Shaping an antibody against SRP72

The target is a sequence from a Spirurina nematode, possibly a single domain, identified by orthology to a C. elegans protein as the signal recognition particle subunit SRP72.

Target sequence: MVVEGGSAAAKQCFVELAKADTSGDYDKALKTANKILRNFPKETLAFKCKLVAQIQLGMFQDALALIKKTPPQHMGYG

The binder is an antibody Fv, with heavy (HC) and light (LC) chains each numbered sequentially.

Starting design: VH: EVQLLESGGGLVQPGGSLRLSCAASGLDFDDYILTWVRQAPGKGLEWVSGILVVISDPYYADSVKGRFTISRDNSKNTLYLQMNSLRAEDTAVYYCAKADIGSNSLQYWGQGTLVTVSS VL: DIQMTQSPSSLSASVGDRVTITCRSSQGISHFLAWYQQKPEKAPQSLIYAASKLQSGVPSRFSGSGSGTDFTLTISNLQPEDFATYYCQQILGILQTFGGGTKVEIK

This is the structural model for those sequences.
């Protein structure tokens, strides 16, 4: 379940990802996603942002750990 | 035993459409990156499209962006590539492949399906 | 997109030779490079990942090296079954571009 306040904050994370696709600075998006997830641990958009950022940074073991901890229905599937 | 099997290739006129499918057995399609790679006759491998399955996040090569759509069926181990506005240069064998989450390399490949775009 | 430049495009060698194939990326990719072997009319097979790590079942005569932008695949003691085309691929991220390939012909 996505908390409304967390969803609004998580949109910032996708703005950071879009900028990182041009600048190469995925670290900023990752920091933003981590900050959101500290306050809103079940925020689906922030989870997606974190996962993409980790893969783009070559953090594949961290990405694996993230995927393994999350049930499929929690990853934005209906 | 892990198998990937592509289907849906064939002969199509320029401007036409085709939908490719990739069925998996013995392999969990649900957890990482699925990929389409093509190879024009006598040419090298070209990455075409990928999807980060767990979040349904698609990616495309510039040469196909806006014309091709990658997707999968959430209830099945099936990957799709919808190809629209086909051009002669899209003629190729199309492979589906799965990235290994630990290495990020493409460790599982299908046999390929031939798409020929010719008038 | 990261461009991958592979050289040579082809080479001929004898059984027992040491051959070297190079791959250069247009920007730094750390060690996130894979090598694939493809035999005629077959799908590619994973050979090396993380620039230097051999895939399970790959003979030790294959080795990879490099980081950053410059990478090398070396085949020592070339065998008849090594006749194939070899591709590098940058594997940093989700969009994973390939090099142009190197065809190795055995005399």
């Amino acid at each position: 379940m996505v908390v409304e306040g967390g969803s609004a904050a998580a949109k910032q994370c996708f703005v950071e990802l879009a900028k990182a696709d041009t600048s190469g600075d995925y670290d900023k998006a990752l920091k933003t996603a981590n900050k959101i997830l500290r306050n809103f641990p079940k925020e689906t958009l922030a989870f997606k942002c974190k996962l993409v950022a980790q893969i783009q940074l070559g953090m594949f073991q961290d990405a694996l750990a993230l995927i393994k901890k999350t049930p499929p229905q929690h990853m934005g599937y209906g | 035993e892990v198998q990937l099997l592509e289907s849906g290739g064939g002969l199509v006129q320029p401007g036409g459409s085709l939908r490719l499918s990739c069925a998996a057995s013995g392999l969990d399609f649900d957890d990482y990156i699925l990929t389409w790679v093509r190879q024009a006759p006598g040419k090298g491998l070209e990455w075409v499209s990928g999807i980060l399955v767990v979040i349904s996040d698609p990616y495309y090569a510039d040469s196909v962006k806006g014309r091709f759509t990658i997707s999968r069926d959430n209830s099945k181990n099936t990957l799709y590539l919808q190809m629209n506005s086909l051009r002669a240069e899209d003629t190729a064998v199309y492979y589906c492949a799965k990235a290994d989450i630990g290495s990020n390399s493409l460790q599982y490949w299908g046999q390929g399906t031939l798409v020929t775009v010719s008038s | 997109d990261i461009q991958m430049t592979q050289s040579p495009s082809s080479l001929s060698a004898s059984v027992g030779d040491r051959v070297t194939i190079t791959c250069r990326s247009s920007q730094g990719i750390s060690h996130f490079l894979a090598w694939y072997q493809q035999k005629p009319e077959k799908a590619p097979q994973s050979l090396i990942y993380a620039a230097s790590k051999l895939q399970s079942g790959v003979p030790s005569r294959f080795s990879g090296s490099g980081s950053g932008t410059d990478f090398t695949l070396t085949i020592s003691n070339l065998q008849p079954e090594d006749f194939a085309t070899y591709y590098c691929q940058q594997i940093l991220g989700i969009l994973q571009t390939f090099g142009g390939g190197t065809k190795v012909e055995i005399k």

The site is largely helical and hydrophobic, taking in target F47, K48, L51, I55, G58, F60, L64, I67 and M75. All structures and binding outcomes here are computer predictions, not measurements. Each mutant is built on and compared with the current lead, initially the starting design.

What happens with HC Y32->H and LC F32->N together? The tyrosine rests on target I55, and the phenylalanine on target G58 and F60.

Result: The pair is predicted to boost binding and becomes the current lead. HC H32 has no steady contact, while LC N32 keeps F60. HC I101 shifts from target L64 to I55, and HC D31 picks up L64. Smaller side chains may let the loops resettle, but neither substitution can be credited alone.

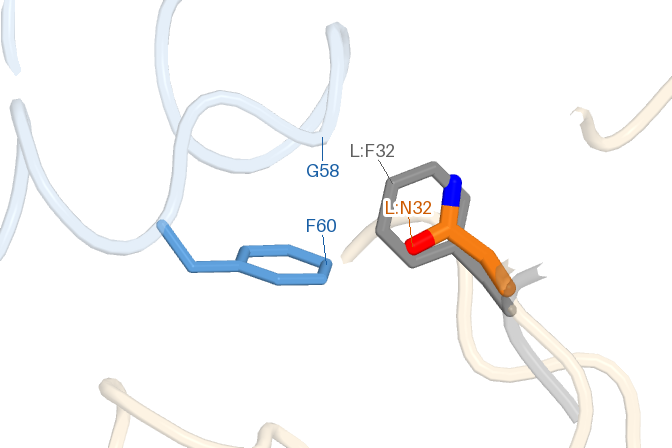
LC F32->N beside target G58 and F60, with the old side chain gray, the new one orange and target residues blue. The close-ups each come from a single predicted structure, whose polar contacts are dashed; some don't hold up in repeat predictions, and the text doesn't count them.

What about HC S103->T, at a CDR-H3 position with no steady target contact?

Result: The modelled interaction gets stronger, and the threonine is carried forward. It only grazes target F60, but HC I101 gains target A63 and L64. The branched side chain may help indirectly, by steadying the loop.

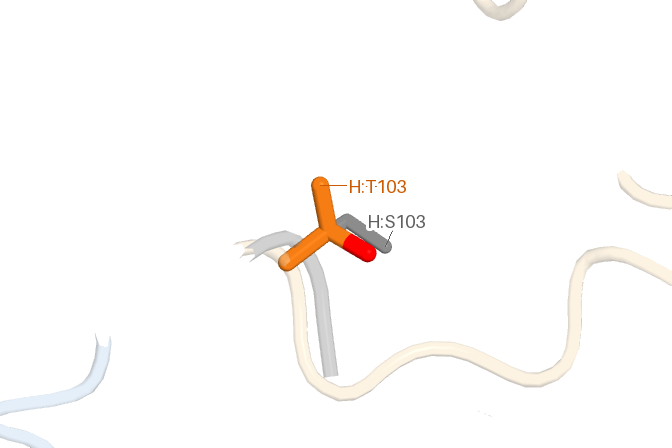
HC S103->T, with no target residue near enough to draw.

HC L52, in CDR-H2, lies against target L51 and I55. How does HC L52->S fare?

Result: This mutant is far less likely to bind, by the model, and the lead stays. No reliable bound arrangement emerges. A small, polar serine probably cannot replace leucine's cover of this hydrophobic patch.

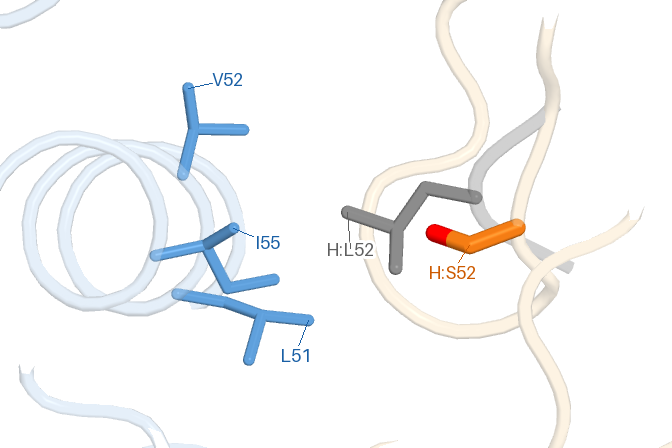
HC L52->S, overlaid on the lead's pose, with target L51, V52 and I55.

HC D31 sits on target L64. What does one more methylene do, in HC D31->E?

Result: The substitution is predicted to be tolerated, with no real gain, and is not kept. Glutamate touches L64 and reaches target K68, but bringing these opposite charges together apparently adds little.

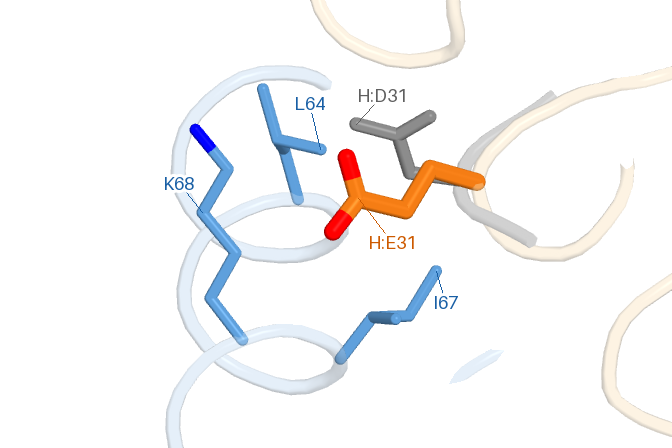
HC D31->E with target L64, I67 and K68.

Suppose we combine HC D57->N with LC I94->A? The aspartate brushes target V52, and the isoleucine packs against target I55.

Result: Predicted binding drops sharply, so the lead is unchanged. The asparagine still brushes V52, the alanine only skims target I55 and Q56, and HC L52 loses I55. Thinner packing around I55 is a plausible cause, though the substitutions are not separated.

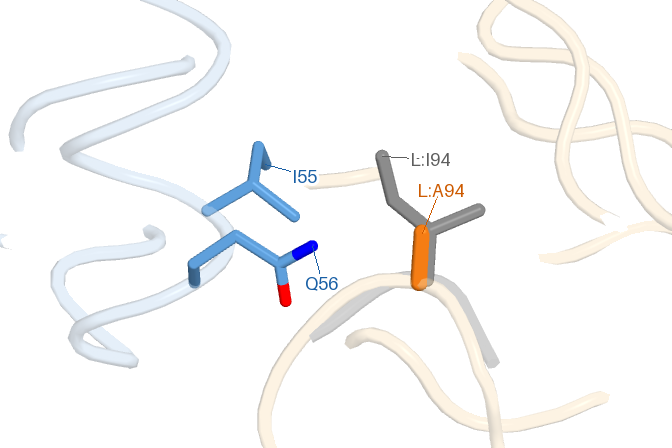
LC I94->A with target I55 and Q56.

And HC D31->E, HC I101->V and LC I94->A? The original residues touch, respectively, target L64; I55, A63 and L64; and I55.

Result: The combination is expected to hurt badly and is dropped. The model cannot place it with confidence. Since the glutamate was tolerated alone, suspicion falls on shortening the isoleucines around target I55.

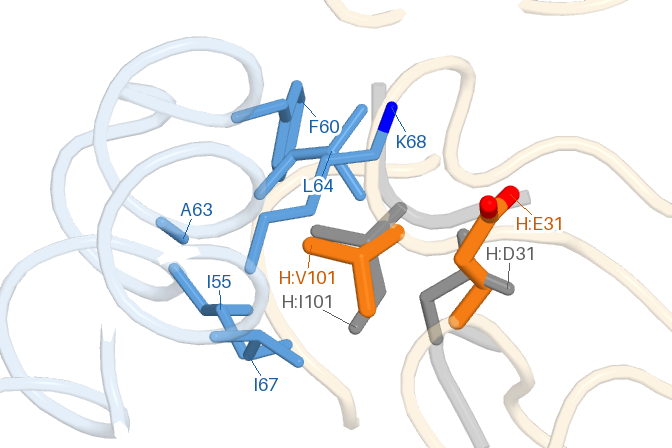
HC I101->V and HC D31->E with target I55, F60, A63, L64, I67 and K68.

HC I55 leans on target K48 and L51, HC D57 grazes target V52, and HC N104 meets target F60. What follows from HC I55->E, D57->G and N104->M?

Result: The modelled interaction gets much weaker, with no dependable pose, and the lead stands. Glutamate might seem a partner for K48, but it also puts charge beside hydrophobic L51. The other substitutions could contribute too.

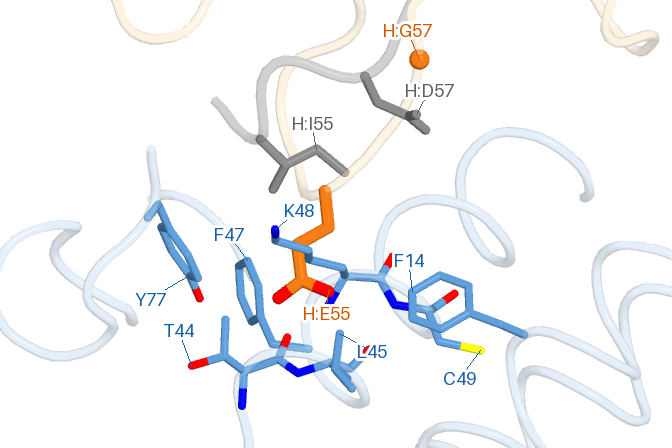
HC I55->E and HC D57->G, overlaid on the lead's pose, near target F14, F47, K48 and Y77.

How about HC D31->K, LC G93->N and LC I94->V? HC D31 contacts target L64, while both LC residues engage target I55, the glycine through a backbone-to-backbone hydrogen bond.

Result: These are predicted to be severely damaging and are set aside. No convincing complex forms. Lysine may repel target K68, or CDR-L3 may lose its close fit against I55.

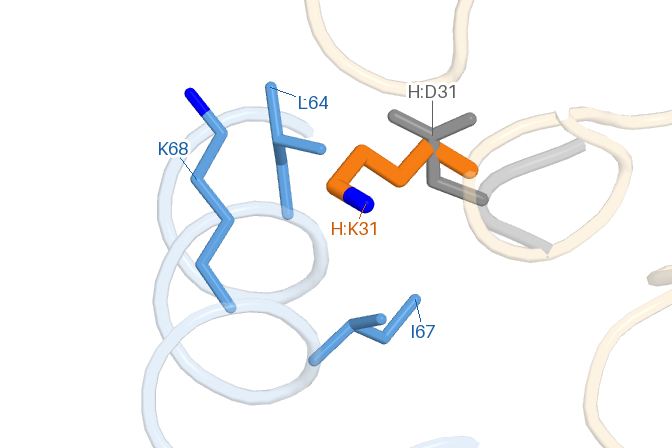
HC D31->K with target L64, I67 and K68.

Take HC S56->T, HC N104->I and LC I94->Y. The serine has no steady partner, the asparagine touches target F60, and the isoleucine target I55. What would you expect?

Result: Binding is predicted to diminish greatly, and we keep the current lead. The pose is too uncertain to read. Tyrosine may crowd I55, or a branched isoleucine may fit poorly beside F60.

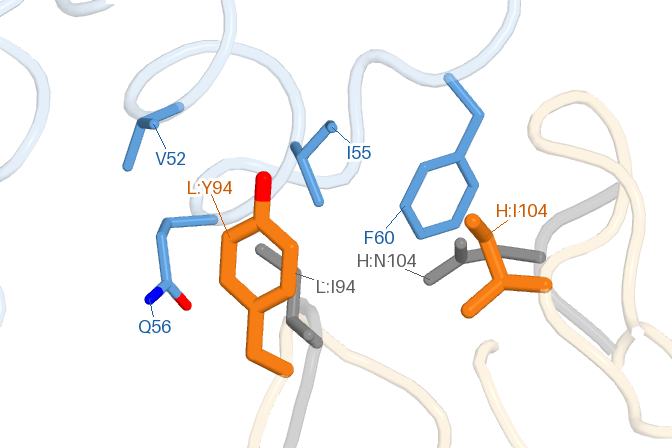
LC I94->Y and HC N104->I with target V52, I55, Q56 and F60.

What of HC I55->D, HC G102->Y and LC G93->H? The isoleucine covers target K48 and L51, and the glycines make backbone hydrogen bonds to target Q61 and I55, respectively.

Result: By the model, this mutant is much less likely to bind; it lacks a trustworthy pose and is discarded. Glycine allows close approaches and unusual backbone angles, which rings could disrupt, and aspartate gives up hydrophobic surface.

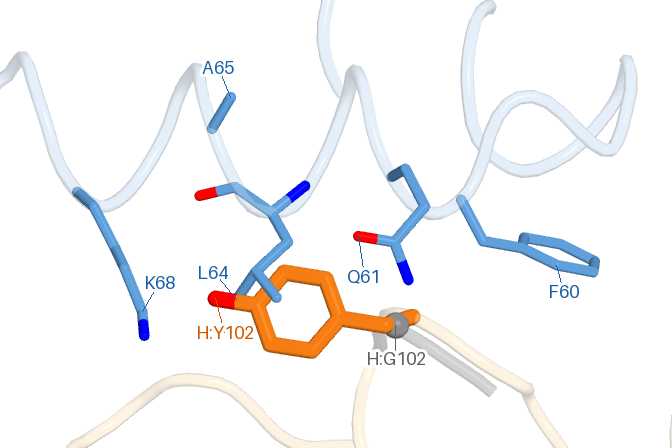
HC G102->Y, overlaid on the lead's pose, with target F60, Q61, L64, A65 and K68.

HC I101 lies on target I55, A63 and L64, HC G102 bonds to target Q61, and LC L92 rests on target L57. What do HC I101->M, HC G102->D and LC L92->F do?

Result: They are expected to hurt considerably, and none is retained. The model finds no secure placement. Methionine and phenylalanine remain hydrophobic, so their shapes, or the loss of the glycine, may be responsible.

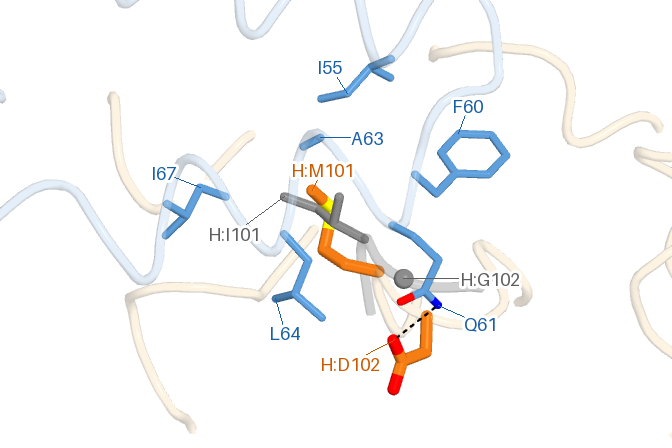
HC I101->M and HC G102->D with target I55, F60, Q61, A63, L64 and I67.

Now consider HC I55->H, HC N104->M and LC G93->K. The old residues meet, in turn, target K48 and L51, target F60, and the backbone of target I55. Which way does this go?

Result: The modelled interaction weakens greatly, leaving the lead in place. Without a credible pose, the cause stays open, though each position has also been changed in earlier mutants with large predicted losses.

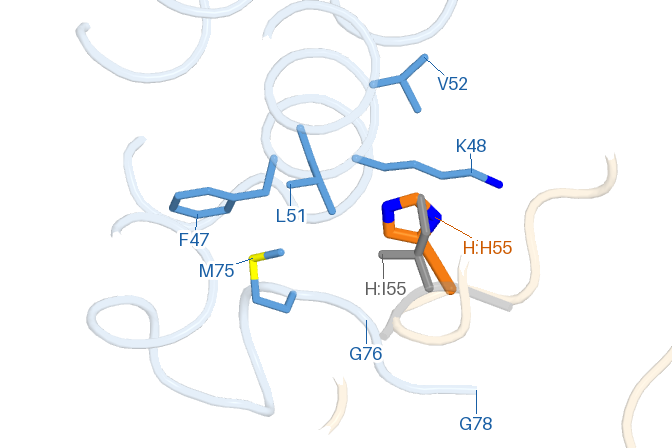
HC I55->H with target F47, K48, L51, V52 and M75.

What happens with HC F29->N, D31->Y and Q107->D? Of the original residues, only HC D31 has a steady contact, with target L64.

Result: The set is predicted to be advantageous and becomes the current lead. HC Y31 spreads across target L64, I67 and K68, and LC I94 gains a backbone hydrogen bond to target Q56. The ring plausibly suits the aliphatic surface of that helix. HC N29 and D107 make no steady contact, but indirect contributions cannot be excluded.

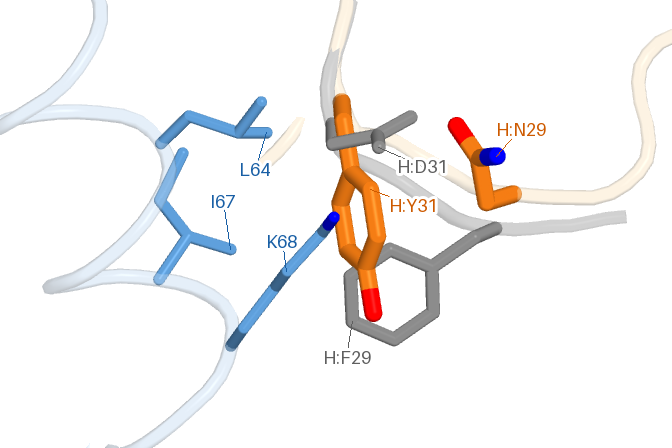
HC D31->Y and HC F29->N with target L64, I67 and K68.

HC G102 hydrogen-bonds through its backbone to target Q61. What does HC G102->R do by itself?

Result: It is predicted to diminish binding severely and is not adopted. Arginine packs against target L64, but the Q61 bond is gone. This loop position probably needs glycine's small size or flexibility.

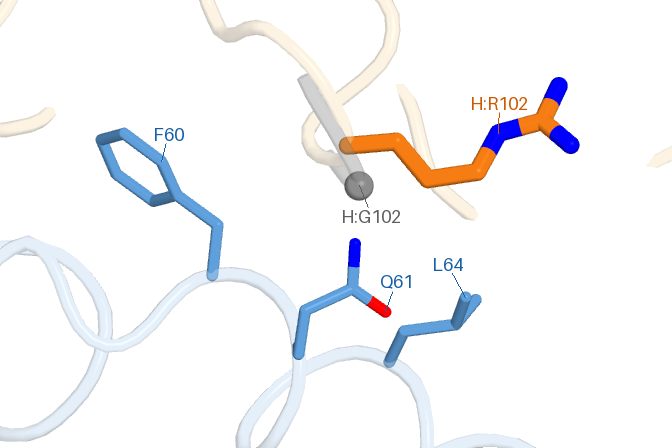
HC G102->R with target F60, Q61 and L64.

And HC D57->Y, where the aspartate only brushes target V52?

Result: Predicted binding is about level, so the lead remains. Tyrosine settles on target F14 and V52, and HC Y59 packs and hydrogen-bonds with target D21. Meanwhile HC I101 loses target A63, and LC I94 stops packing on target I55. Gains at the edge may be offset at the centre.

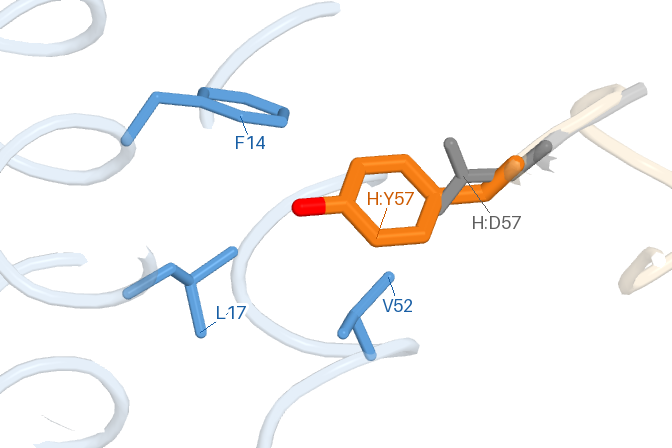
HC D57->Y with target F14, L17 and V52.

HC D30 grazes target Y77, HC Y31 covers target L64, I67 and K68, and LC L92 touches target L57. How do HC D30->W, HC Y31->W and LC L92->H compare?

Result: This mutant is less likely to bind, by the model, and is passed over. HC W30 reaches target I67 and P72, HC W31 keeps the tyrosine's partners, and LC I94 adds packing on target Q56. However, LC H92 only skims Q56 and L57, HC I101 loses L64, and LC G93 loses its bond to target I55. Those losses may outweigh the added aromatic surface.

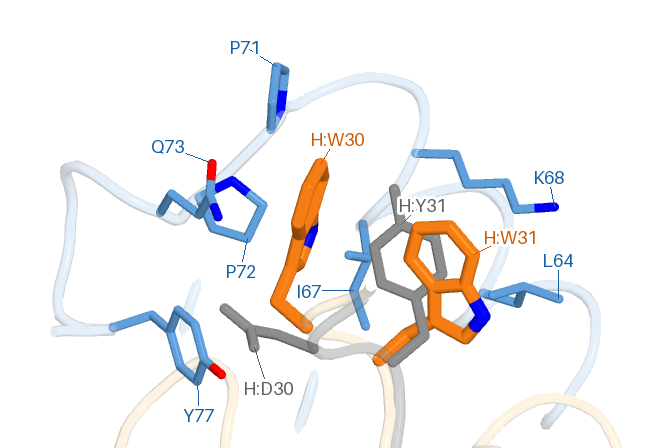
HC Y31->W and HC D30->W with target L64, I67, K68, P72 and Y77.

What about HC I55->L with HC N104->H? The isoleucine contacts target K48 and L51, and the asparagine target F60.

Result: The pair is expected to hurt, and the lead holds. Both new residues keep the same partners, yet HC L52 loses L51 and HC I101 loses target A63 and L64. A change of shape at either position may unsettle nearby packing.

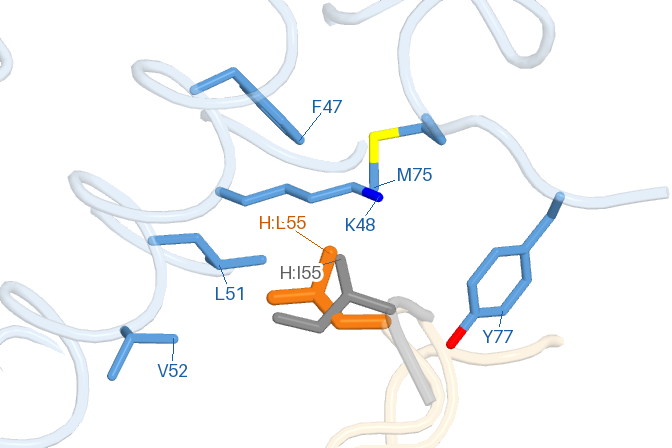
HC I55->L with target F47, K48, L51, V52, M75 and Y77.

The best design overall carries HC F29->N, D31->Y, Y32->H, S103->T and Q107->D, plus LC F32->N. It is far more likely to bind than the start, by the model, although its predicted interface is only moderately confident.

Final design: VH: EVQLLESGGGLVQPGGSLRLSCAASGLDNDYHILTWVRQAPGKGLEWVSGILVVISDPYYADSVKGRFTISRDNSKNTLYLQMNSLRAEDTAVYYCAKADIGTNSLDYWGQGTLVTVSS VL: DIQMTQSPSSLSASVGDRVTITCRSSQGISHNLAWYQQKPEKAPQSLIYAASKLQSGVPSRFSGSGSGTDFTLTISNLQPEDFATYYCQQILGILQTFGGGTKVEIK

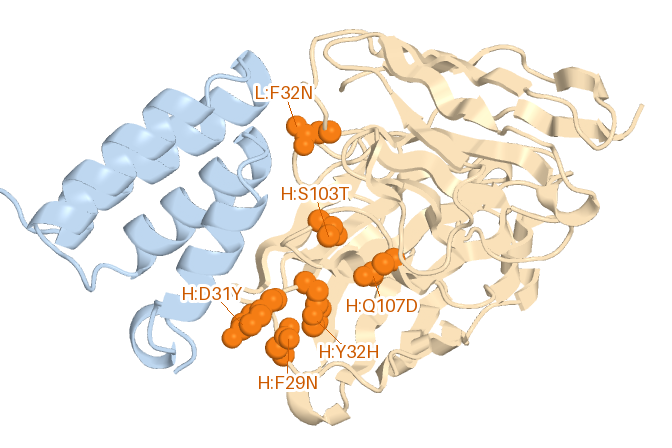
The whole final complex, with the target pale blue, the binder pale orange and side chains that differ from the start as orange spheres.

So what does this target want? The predictions favor well-fitted aliphatic side chains on its hydrophobic face: HC L52 on target L51 and I55, HC V54 on I67, M75 and Y77, HC I55 on K48 and L51, HC I101 on A63 and L64, LC L92 on L57, and LC I94 on I55. They favor glycine at HC 102 and LC 93, with backbone bonds to target Q61 and I55, and threonine at HC 103. The best design also lays HC Y31 along target L64, I67 and K68, and sets modest polar side chains, HC N104 and LC N32, beside target F60.

The clearest things to avoid are a small polar residue at HC 52 and a bulky one at HC 102, each predicted to be very damaging alone. Replacing HC I55, I101 or N104, or LC L92, G93 or I94, also looks risky, though that evidence comes only from combined substitutions. Extra contacts at the rim bring no predicted gain when central packing slips.